# Side-chain swaps in a minibinder against cytochrome c'

The target was cytochrome c' from Allochromatium vinosum, a heme protein that folds as a four-helix bundle. The site covered helices near both ends of its chain, together with nearby loop residues.

Target sequence: AGLSPEEQIETRQAGYEFMGWNMGKIKANLEGEYNAAQVEAAANVIAAIANSGMGALYGPGTDKNVGDVKTRVKPEFFQNMEDVGKIAREFVGAANTLAEVAATGEAEAVKTAFGDVGAACKSCHEKYRAK

The starting binder had 87 residues in three helices, the third of which made most of the contacts with the target.

Starting sequence: MEELYRMAAQFDARLAELERQVDAAETEAERDRLEQQLDDVAEQMSVFFDRMVEEHKLDPERDRTVKDAAGKLWAFLFIIYAKLDNK

A model of the two together, with the target as the first chain:
């Protein structure tokens, strides 16, 4: 049994929130005292969510608000799935690299990889996030 | 490159303030207003960093430096958006 459109939107938003929380932990570590174990754990979570098959949460009926659940994903997202796929693979690649680098304990390398994840997020938001 | 660092610091300070306000927001109206402000900052960042990338693209060291600064700030922006999208 699949998720309803409402559940799909809620689930993908929860996934992005949890990734955001873990990105916040990495940011704090880069700006303060660096805890390699905490950064590695956070990066592993981000990568796991990125690889979890979130594309399944963009099914029919999820291109618009459903009841009280709101989405800011543009209709163009659903009309340009090859480009969306390319951007998604870039994000997944950046997230995987961040997790790999975090495992080394090298804060400067994590800083670069963290920025690359940010750049990948920008690409999707510019094209497919409604105001 | 002085402009890069000055503007990056200004964007960081603005985002930090917005993050504090997002953390304190208690109503949908407050969150909507803050999201609009974030959208404005995102547009300003896009204009600025697209120009900086174009101006420095032929110098690999400067190009990397611009992209690192931009990426860090884009990550910060999206951390804040993630907080707002959880409704």
């Amino acid at each position: 049994a699949g998720l309803s459109p409402e559940e799909q939107i809620e689930t993908r938003q929860a996934g992005y929130e949890f990734m955001g929380w873990n990105m916040g932990k990495i940011k704090a570590n880069l700006e303060g005292e660096y805890n390699a174990a905490q950064v590695e754990a956070a990066a592993n979570v981000i990568a796991a969510i990125a690889n979890s098959g979130m594309g399944a949460l963009y099914g029919p009926g999820t291109d618009k608000n459903v009841g009280d659940v709101k989405t800011r994903v543009k209709p163009e997202f659903f009309q340009n799935m090859e480009d969306v796929g390319k951007i998604a693979r870039e994000f997944v690649g950046a997230a995987n690299t961040l997790a790999e680098v975090a495992a080394t304990g090298e804060a400067e390398a994590v800083k670069t990889a963290f920025g690359d994840v940010g750049a990948a997020c920008k690409s999707c938001h510019e094209k497919y996030r409604a105001k | 490159m002085e402009e890069l660092y000055r503007m990056a610091a200004q964007f960081d300070a603005r985002l930090a303030e917005l993050e504090r306000q997002v953390d304190a927001a208690e109503t949908e109206a407050e969150r909507d207003r803050l999201e609009q402000q974030l959208d404005d900052v995102a547009e300003q960042m896009s204009v600025f960093f697209d120009r900086m990338v174009e101006e420095h693209k032929l110098d690999p060291e400067r190009d990397r430096t611009v992209k690192d600064a931009a990426g860090k700030l884009w990550a910060f922006l999206f951390i804040i958006y993630a907080k707002l999208d959880n409704k």

All structures were modeled, and the effects on binding were estimated from them without experimental testing. Each step made one or more swaps in the best design so far. Swaps always refer to the binder, and target residues are identified as such.

## 1. Positions 19, 35, 39 and 75

The first step combined E19->R, E35->A, D39->N and A75->V. E19, on helix 1, had no stable partner on the target. On helix 2, E35 formed salt bridges with target R72 and R129, and D39 grazed target K131. A75, on helix 3, rested against target F114.

The combination was predicted to be severely damaging and was dropped. The binder could no longer be placed reliably, and the loss could not be assigned to any one swap.

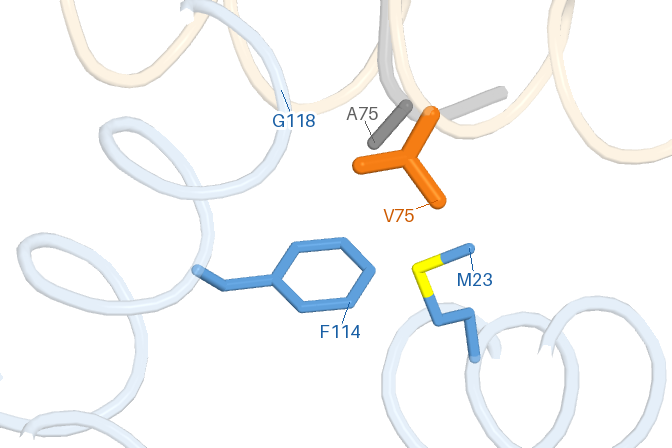
A75->V beside target M23, F114 and G118, with the old side chain in gray, the new one in orange and target residues in blue. Here and below, any dashes link polar atoms that lie close in one sampled model; the text goes by what most predictions agree on, which may be fewer bonds.

## 2. Position 75

A75->M alone lengthened the small side chain that lay against target F114. Predicted affinity was far lower, so alanine stayed. No dependable model of the complex emerged. Methionine suits nonpolar surroundings, but its long chain may not have fitted between the closely apposed helices.

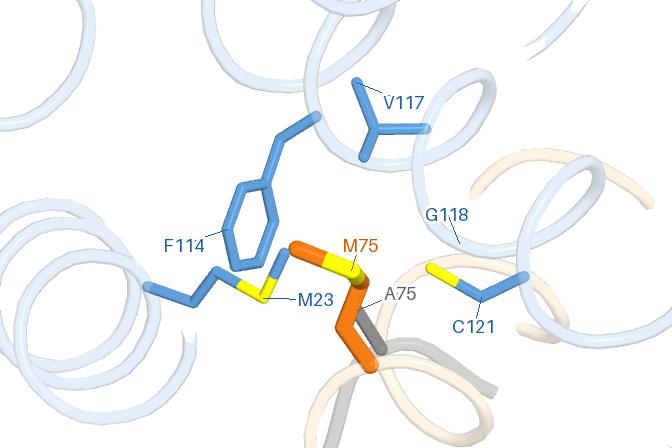
A75->M among target M23, F114, V117, G118 and C121.

## 3. Positions 35 and 78

E35->R reversed the charge that paired with target R72 and R129, while F78->I removed a helix 3 ring lying against target C121, K122 and H125. The pair was expected to hurt badly and was discarded. The binding geometry became uncertain. Repulsion between arginines and lost aromatic packing were both plausible causes.

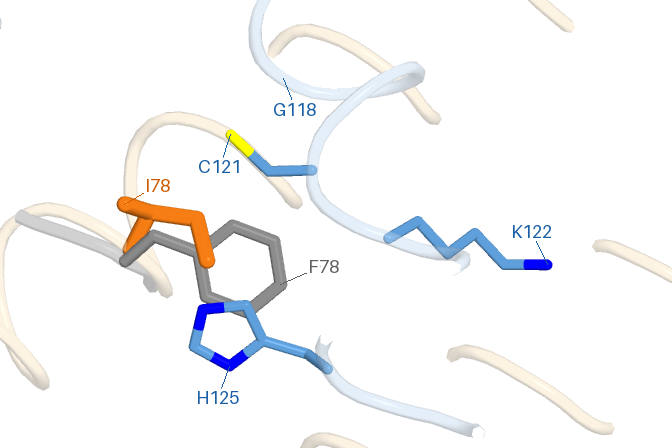
F78->I with target G118, C121, K122 and H125.

## 4. Position 71

G71->S added a side chain where helix 3 lightly touched target G115, G118 and A119. The swap was predicted to weaken binding greatly, and glycine was retained. There was no reliable complex to inspect, but small residues let helices approach closely, and even serine may have been too large for the gap.

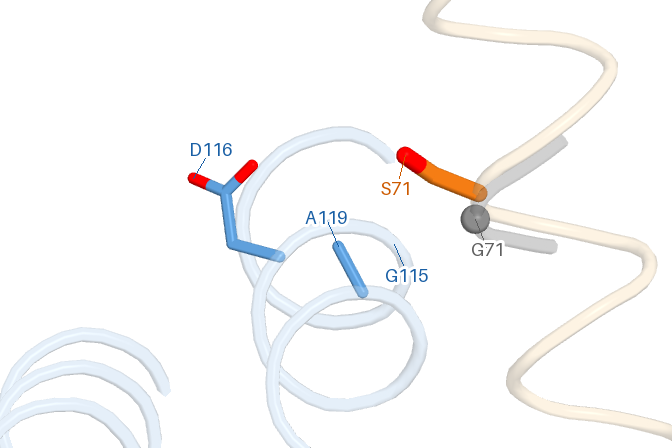
G71->S opposite target G115, D116 and A119.

## 5. Position 35

E35->L replaced the helix 2 glutamate that lay against target R72 and formed salt bridges with both it and target R129. This was predicted to be slightly advantageous and gave the new best design so far.

Leucine lost both bridges but still lay against target R72, and binder N86 gained contact with target Q13. Packing along the nonpolar part of the arginine may have been worth as much as the charge pairs, which compete with water.

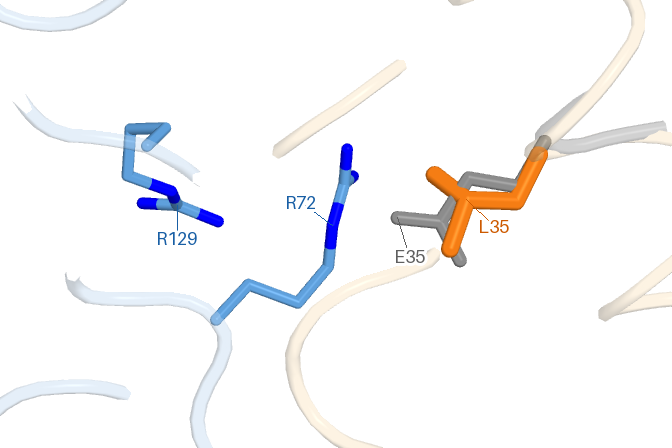
E35->L beside target R72 and R129.

## 6. Position 68

D68->E lengthened a helix 3 acid that only brushed target T112. Predicted affinity was lower, and the swap was not kept. Glutamate made the same marginal contact, while binder N86 lost its contact with target Q13. These small changes did not clearly explain the result.

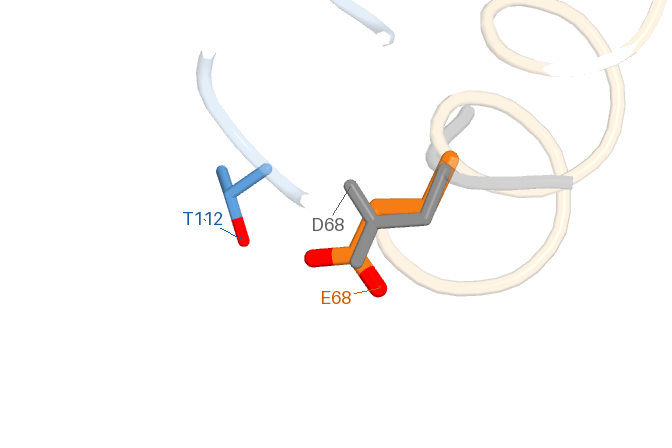
D68->E near target T112.

## 7. Position 39

D39->Y replaced a helix 2 aspartate that, in the best design so far, formed a salt bridge with target R72. The swap was expected to hurt and was set aside.

Tyrosine settled against target K131, and binder E19 paired with target K27. However, binder E28 lost its bridge to target K70, and L35 left target R72. The new contacts apparently did not make up for the lost hold on that loop.

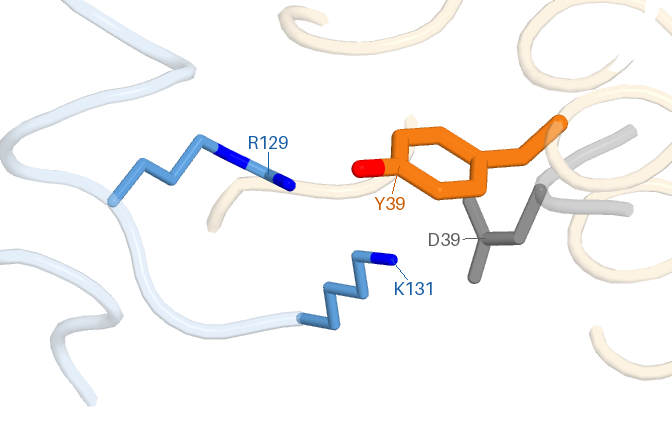
D39->Y near target R129 and K131, with the old binder superimposed on the new pose.

## 8. Positions 28 and 50

E28->W and D50->Q removed two acids from helix 2. E28 had paired with target K70, and D50 with target K122, although it also lay near the like-charged target E126. Together the swaps were predicted to be very damaging, and both acids were retained.

W28 leaned on target K70, Q50 found no lasting partner, and binder D39 lost its bridge to target R72. Binder D32 took over that arginine, but this probably did not offset the loss of charge pairing with two lysines.

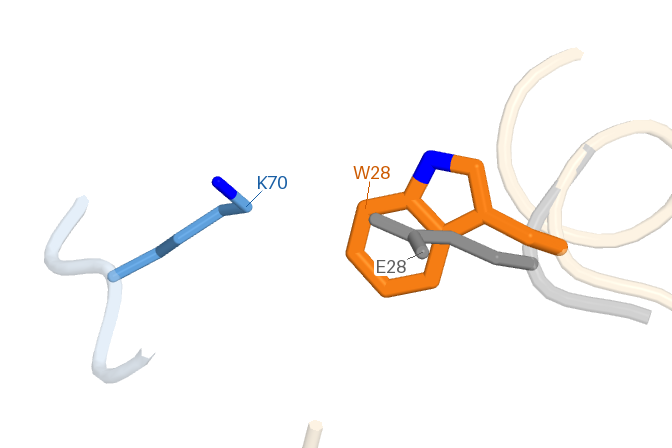
E28->W beside target K70.

## 9. Position 68

D68->T put a neutral, branched residue in place of the acid that grazed target T112. Binding was predicted to weaken, so the design was left as it was.

Threonine engaged target T112 no more than aspartate had. Farther away, binder K87 met target E17 and binder E28 lost its bridge to target K70. The local contacts offered no explanation.

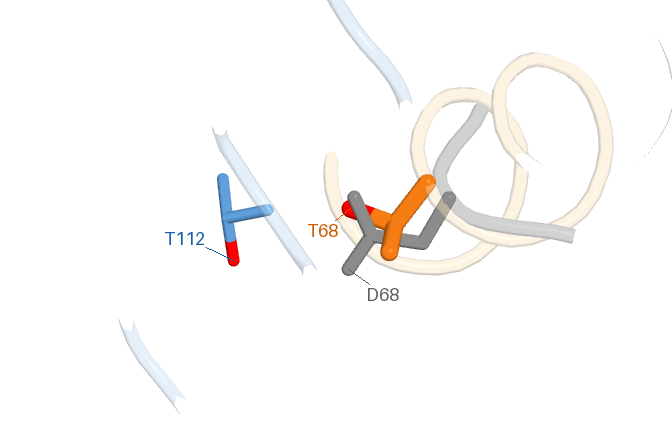
D68->T near target T112.

## 10. Positions 39 and 68

D39->Y and D68->E were made together, replacing the salt-bridge partner of target R72 and the light contact with target T112. Predicted affinity was lower, as with each swap alone, and the pair was dropped.

Y39 only skimmed target K131, and E68 had no stable contact. As in step 7, binder E28 and L35 disengaged from target K70 and R72, again suggesting a cost to leaving that loop.

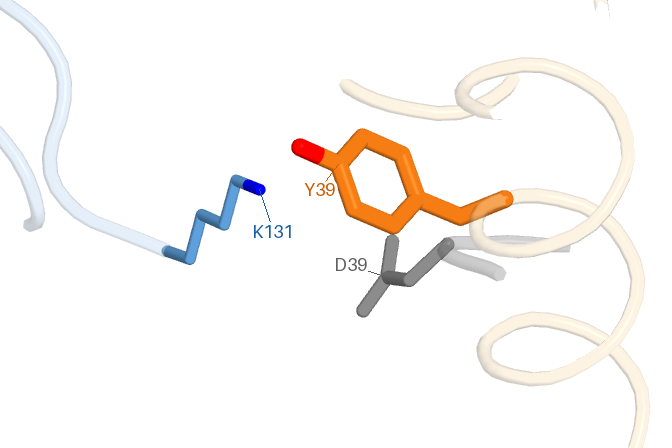
D39->Y near target K131, with the old binder overlaid on the new pose.

## 11. Positions 39, 53, 68 and 75

This step combined D39->Y, V53->E, D68->E and A75->I. D39 had paired with target R72, D68 had grazed target T112, and A75 had rested on target F114. V53, on helix 2, had no persistent target contact. The set was predicted to strengthen binding and became the best design so far.

I75 packed against target M23, F114, V117 and G118. E68 now lay along target K111 and T112 and hydrogen-bonded to the threonine. Y39 met target H125, A130 and K131, with a hydrogen bond to the backbone of that alanine, while E53 stayed off the interface.

Only V53->E and A75->I separated this design from that of step 10. The contacts pointed to isoleucine, which is more compact than methionine and may have filled the nonpolar patch without forcing the helices apart. A contribution from E53 could not be excluded.

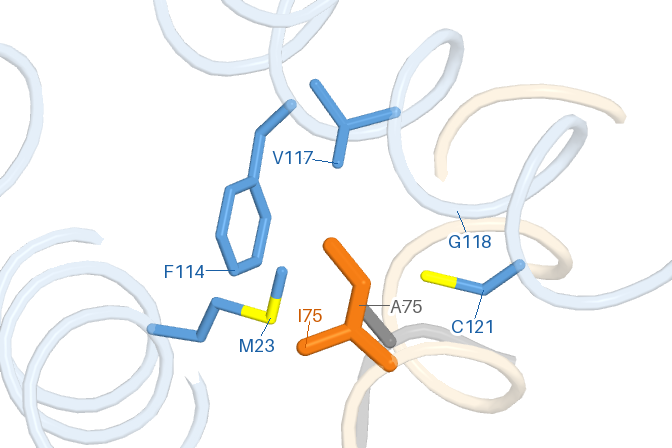
A75->I among target M23, F114, V117, G118 and C121.

## 12. Positions 39, 42, 75 and 81

The swaps were Y39->D, A42->S, I75->W and Y81->Q. Y39 and A42 had both touched target H125, and I75 had occupied the patch around target F114. Y81, on helix 3, had lain against target R129 and hydrogen-bonded to the backbone of target R72.

Predicted affinity was far lower, and none was kept. The binder had no well-defined placement. Tryptophan may have overfilled the patch, although the other swaps could also have been responsible.

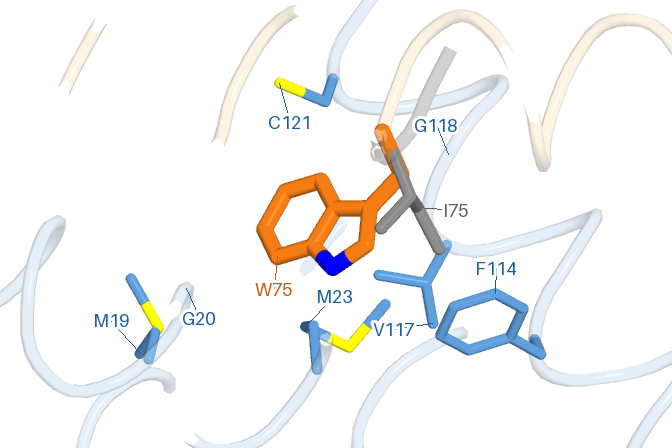
I75->W with nearby target residues, including M19, M23, F114 and V117.

## 13. Positions 39, 68, 77 and 81

Y39->V, E68->S, L77->Q and Y81->Q altered four interface residues. Y39 and L77 had contacted target H125, E68 had engaged target K111 and T112, and Y81 had met target R72 and R129.

The set was expected to hurt greatly and was rejected. No trustworthy arrangement was found. Smaller or more polar side chains probably removed packing in several places at once.

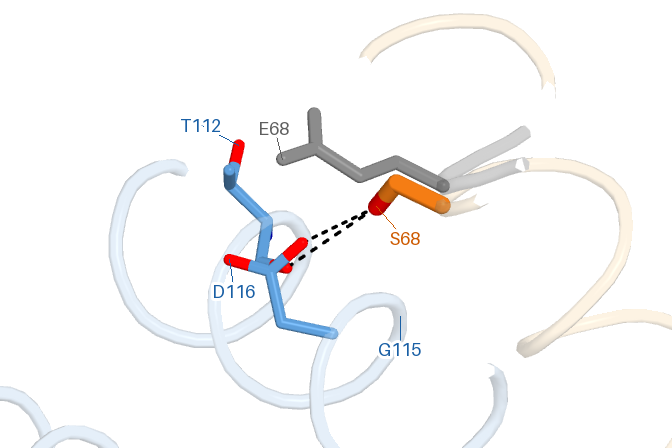
E68->S near target T112, G115 and D116, with the old binder superimposed on the new pose.

## 14. Positions 5 and 41

Y5->R on helix 1 and V41->A on helix 2 changed residues with no sustained target contact. They were predicted to be tolerated, with about the same affinity, and were not carried forward. Neither new residue engaged the target, which probably explained the lack of effect.

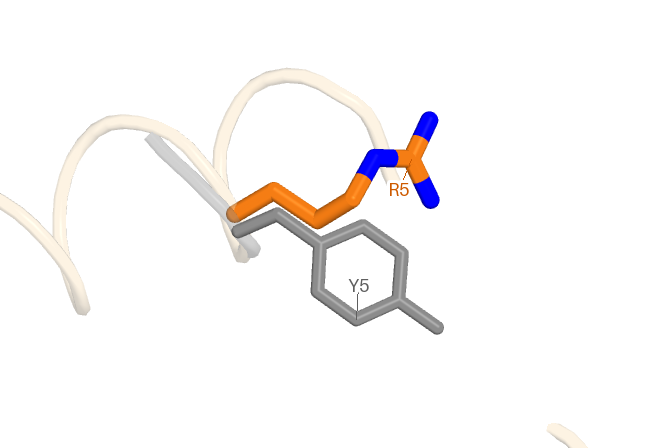
Y5->R, with no target residue close enough to be drawn.

## 15. Position 35

L35->K placed a positive charge where leucine by now only brushed target R72. The swap was predicted to be severely damaging, so leucine stayed.

The complex could not be modeled with confidence. Repulsion from target R72 and R129 was a likely cause, consistent with the result when arginine occupied this position in step 3.

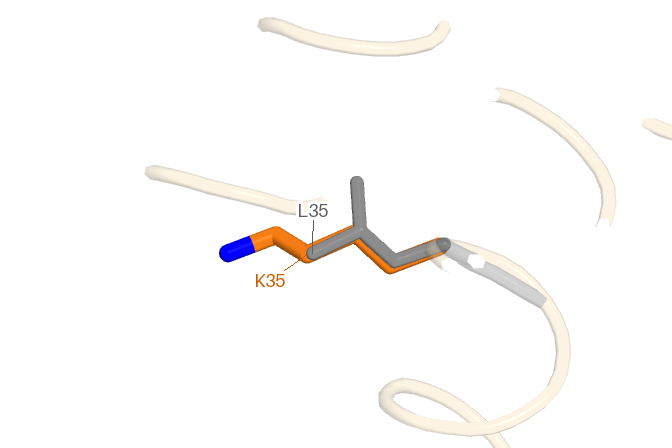
L35->K, with the old binder overlaid on the new pose and no target residue near enough to be drawn.

## 16. Positions 10, 39, 46 and 53

This step made Q10->E, Y39->D, S46->N and E53->K. Y39 had lain against target H125, A130 and K131, and S46, on helix 2, had hydrogen-bonded to target E126. Q10 and E53 had no regular target partners. Predicted affinity was essentially unchanged, and the best design so far stood.

D39 regained its bridge to target R72, N46 only grazed target K122 and E126, and E10 and K53 remained off the interface. Binder E43 and K67 gained salt bridges while binder D32 and D50 lost theirs, so the changes may have canceled out.

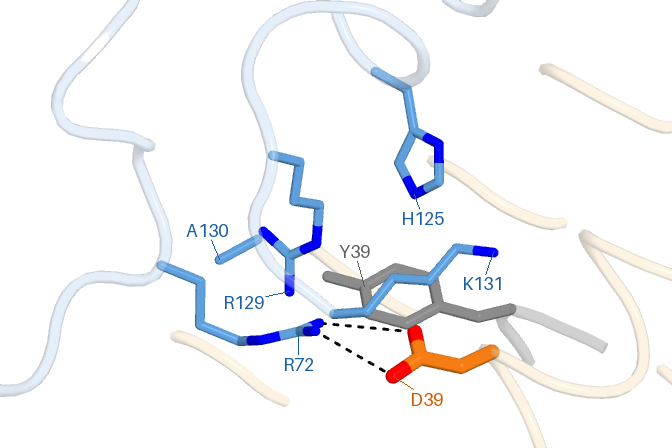
Y39->D with target R72, H125, R129, A130 and K131.

## 17. Positions 39 and 46

Y39->D removed the ring lying against the target's C-terminal residues, and S46->D replaced the serine bonded to target E126. The pair was expected to help and was adopted as the best design so far.

D39 made only slight contact with target K131. D46 formed a salt bridge with target K122, despite the nearby negative charge of target E126. Binder F78 and Y81 also gained contact with target H125, and binder A82 with target E17. Since step 16 had combined Y39->D with a neutral N46 to no benefit, the charge at position 46 was the likelier contributor, though it was never tested alone.

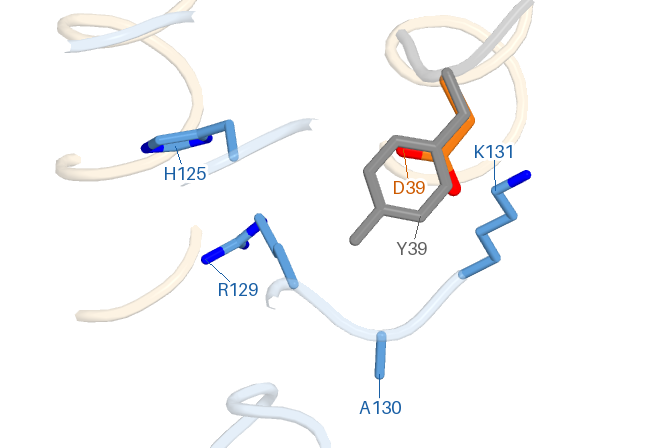
Y39->D beside target H125, R129, A130 and K131.

## 18. Position 72

K72->F replaced a helix 3 lysine that lay against target K27, E31 and F114 and formed a salt bridge with the glutamate. The swap was predicted to weaken binding and was not kept.

Phenylalanine retained those neighbors and added target L30, but could not pair with target E31. Binder D12 also lost its bridge to target K27. Charge pairing seemed to matter more here than added nonpolar surface.

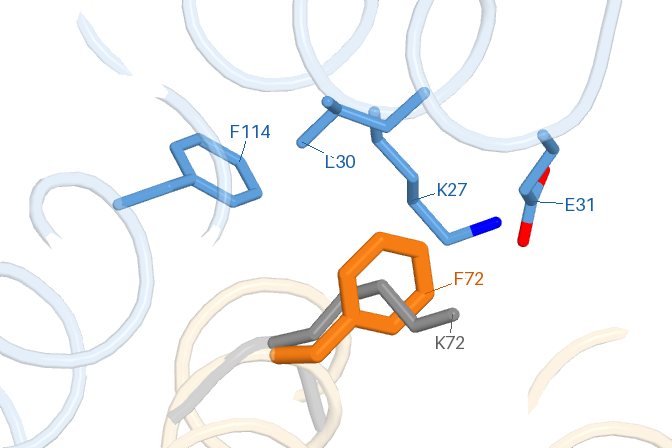
K72->F among target K27, L30, E31 and F114.

## 19. Position 68

E68->D shortened the acid that lay along target K111 and T112. The swap was predicted to be tolerated but brought no clear gain, so glutamate remained. Aspartate kept the contact with target K111 and the hydrogen bond to target T112, suggesting that either length sufficed in this design.

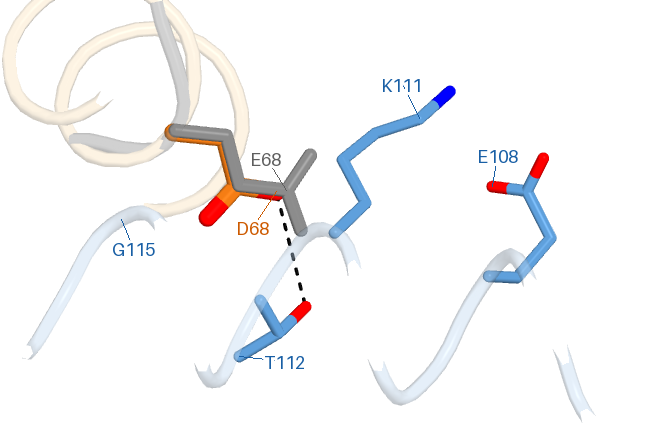
E68->D near target E108, K111, T112 and G115.

## The final design

The overall best design came from step 17. It differed from the start by E35->L, S46->D, V53->E, D68->E and A75->I, with position 39 back at aspartate. Its predicted binding was far stronger than that of the starting design, and its interface was modeled with confidence.

Final sequence: MEELYRMAAQFDARLAELERQVDAAETEAERDRLLQQLDDVAEQMDVFFDRMEEEHKLDPERDRTVKEAAGKLWIFLFIIYAKLDNK

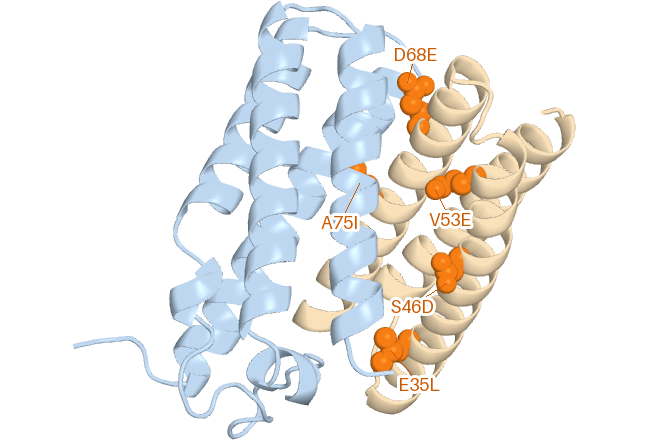
The final complex, with the target in pale blue, the binder in pale orange and side chains that differ from the start as orange spheres.

## What the predictions favored

The predictions favored a closely fitted, largely nonpolar face on binder helix 3. The best design had glycine at position 71, opposite the target's small residues, and isoleucine at 75, against target M23, F114, V117 and G118. Binder W74, F76, F78, I79 and Y81 extended this surface, although none was varied alone. Serine at 71 and methionine at 75 were strongly disfavored, as were the combinations containing valine or tryptophan at 75.

Around this core, the models favored complementary charges: binder acids at 46 and 50 for target K122, at 28 for target K70 and at 85 for target R129, and a binder lysine at 72 for target E31. Position 35 was slightly better served by leucine than by glutamate. Position 68 accepted either acid in the final design, although aspartate had been preferred earlier, so the value of a swap depended on the residues accompanying it.

The predictions argued against a positive charge at binder position 35, near the target's arginines, and against trading salt bridges for aromatic bulk, as K72->F and D39->Y did on their own.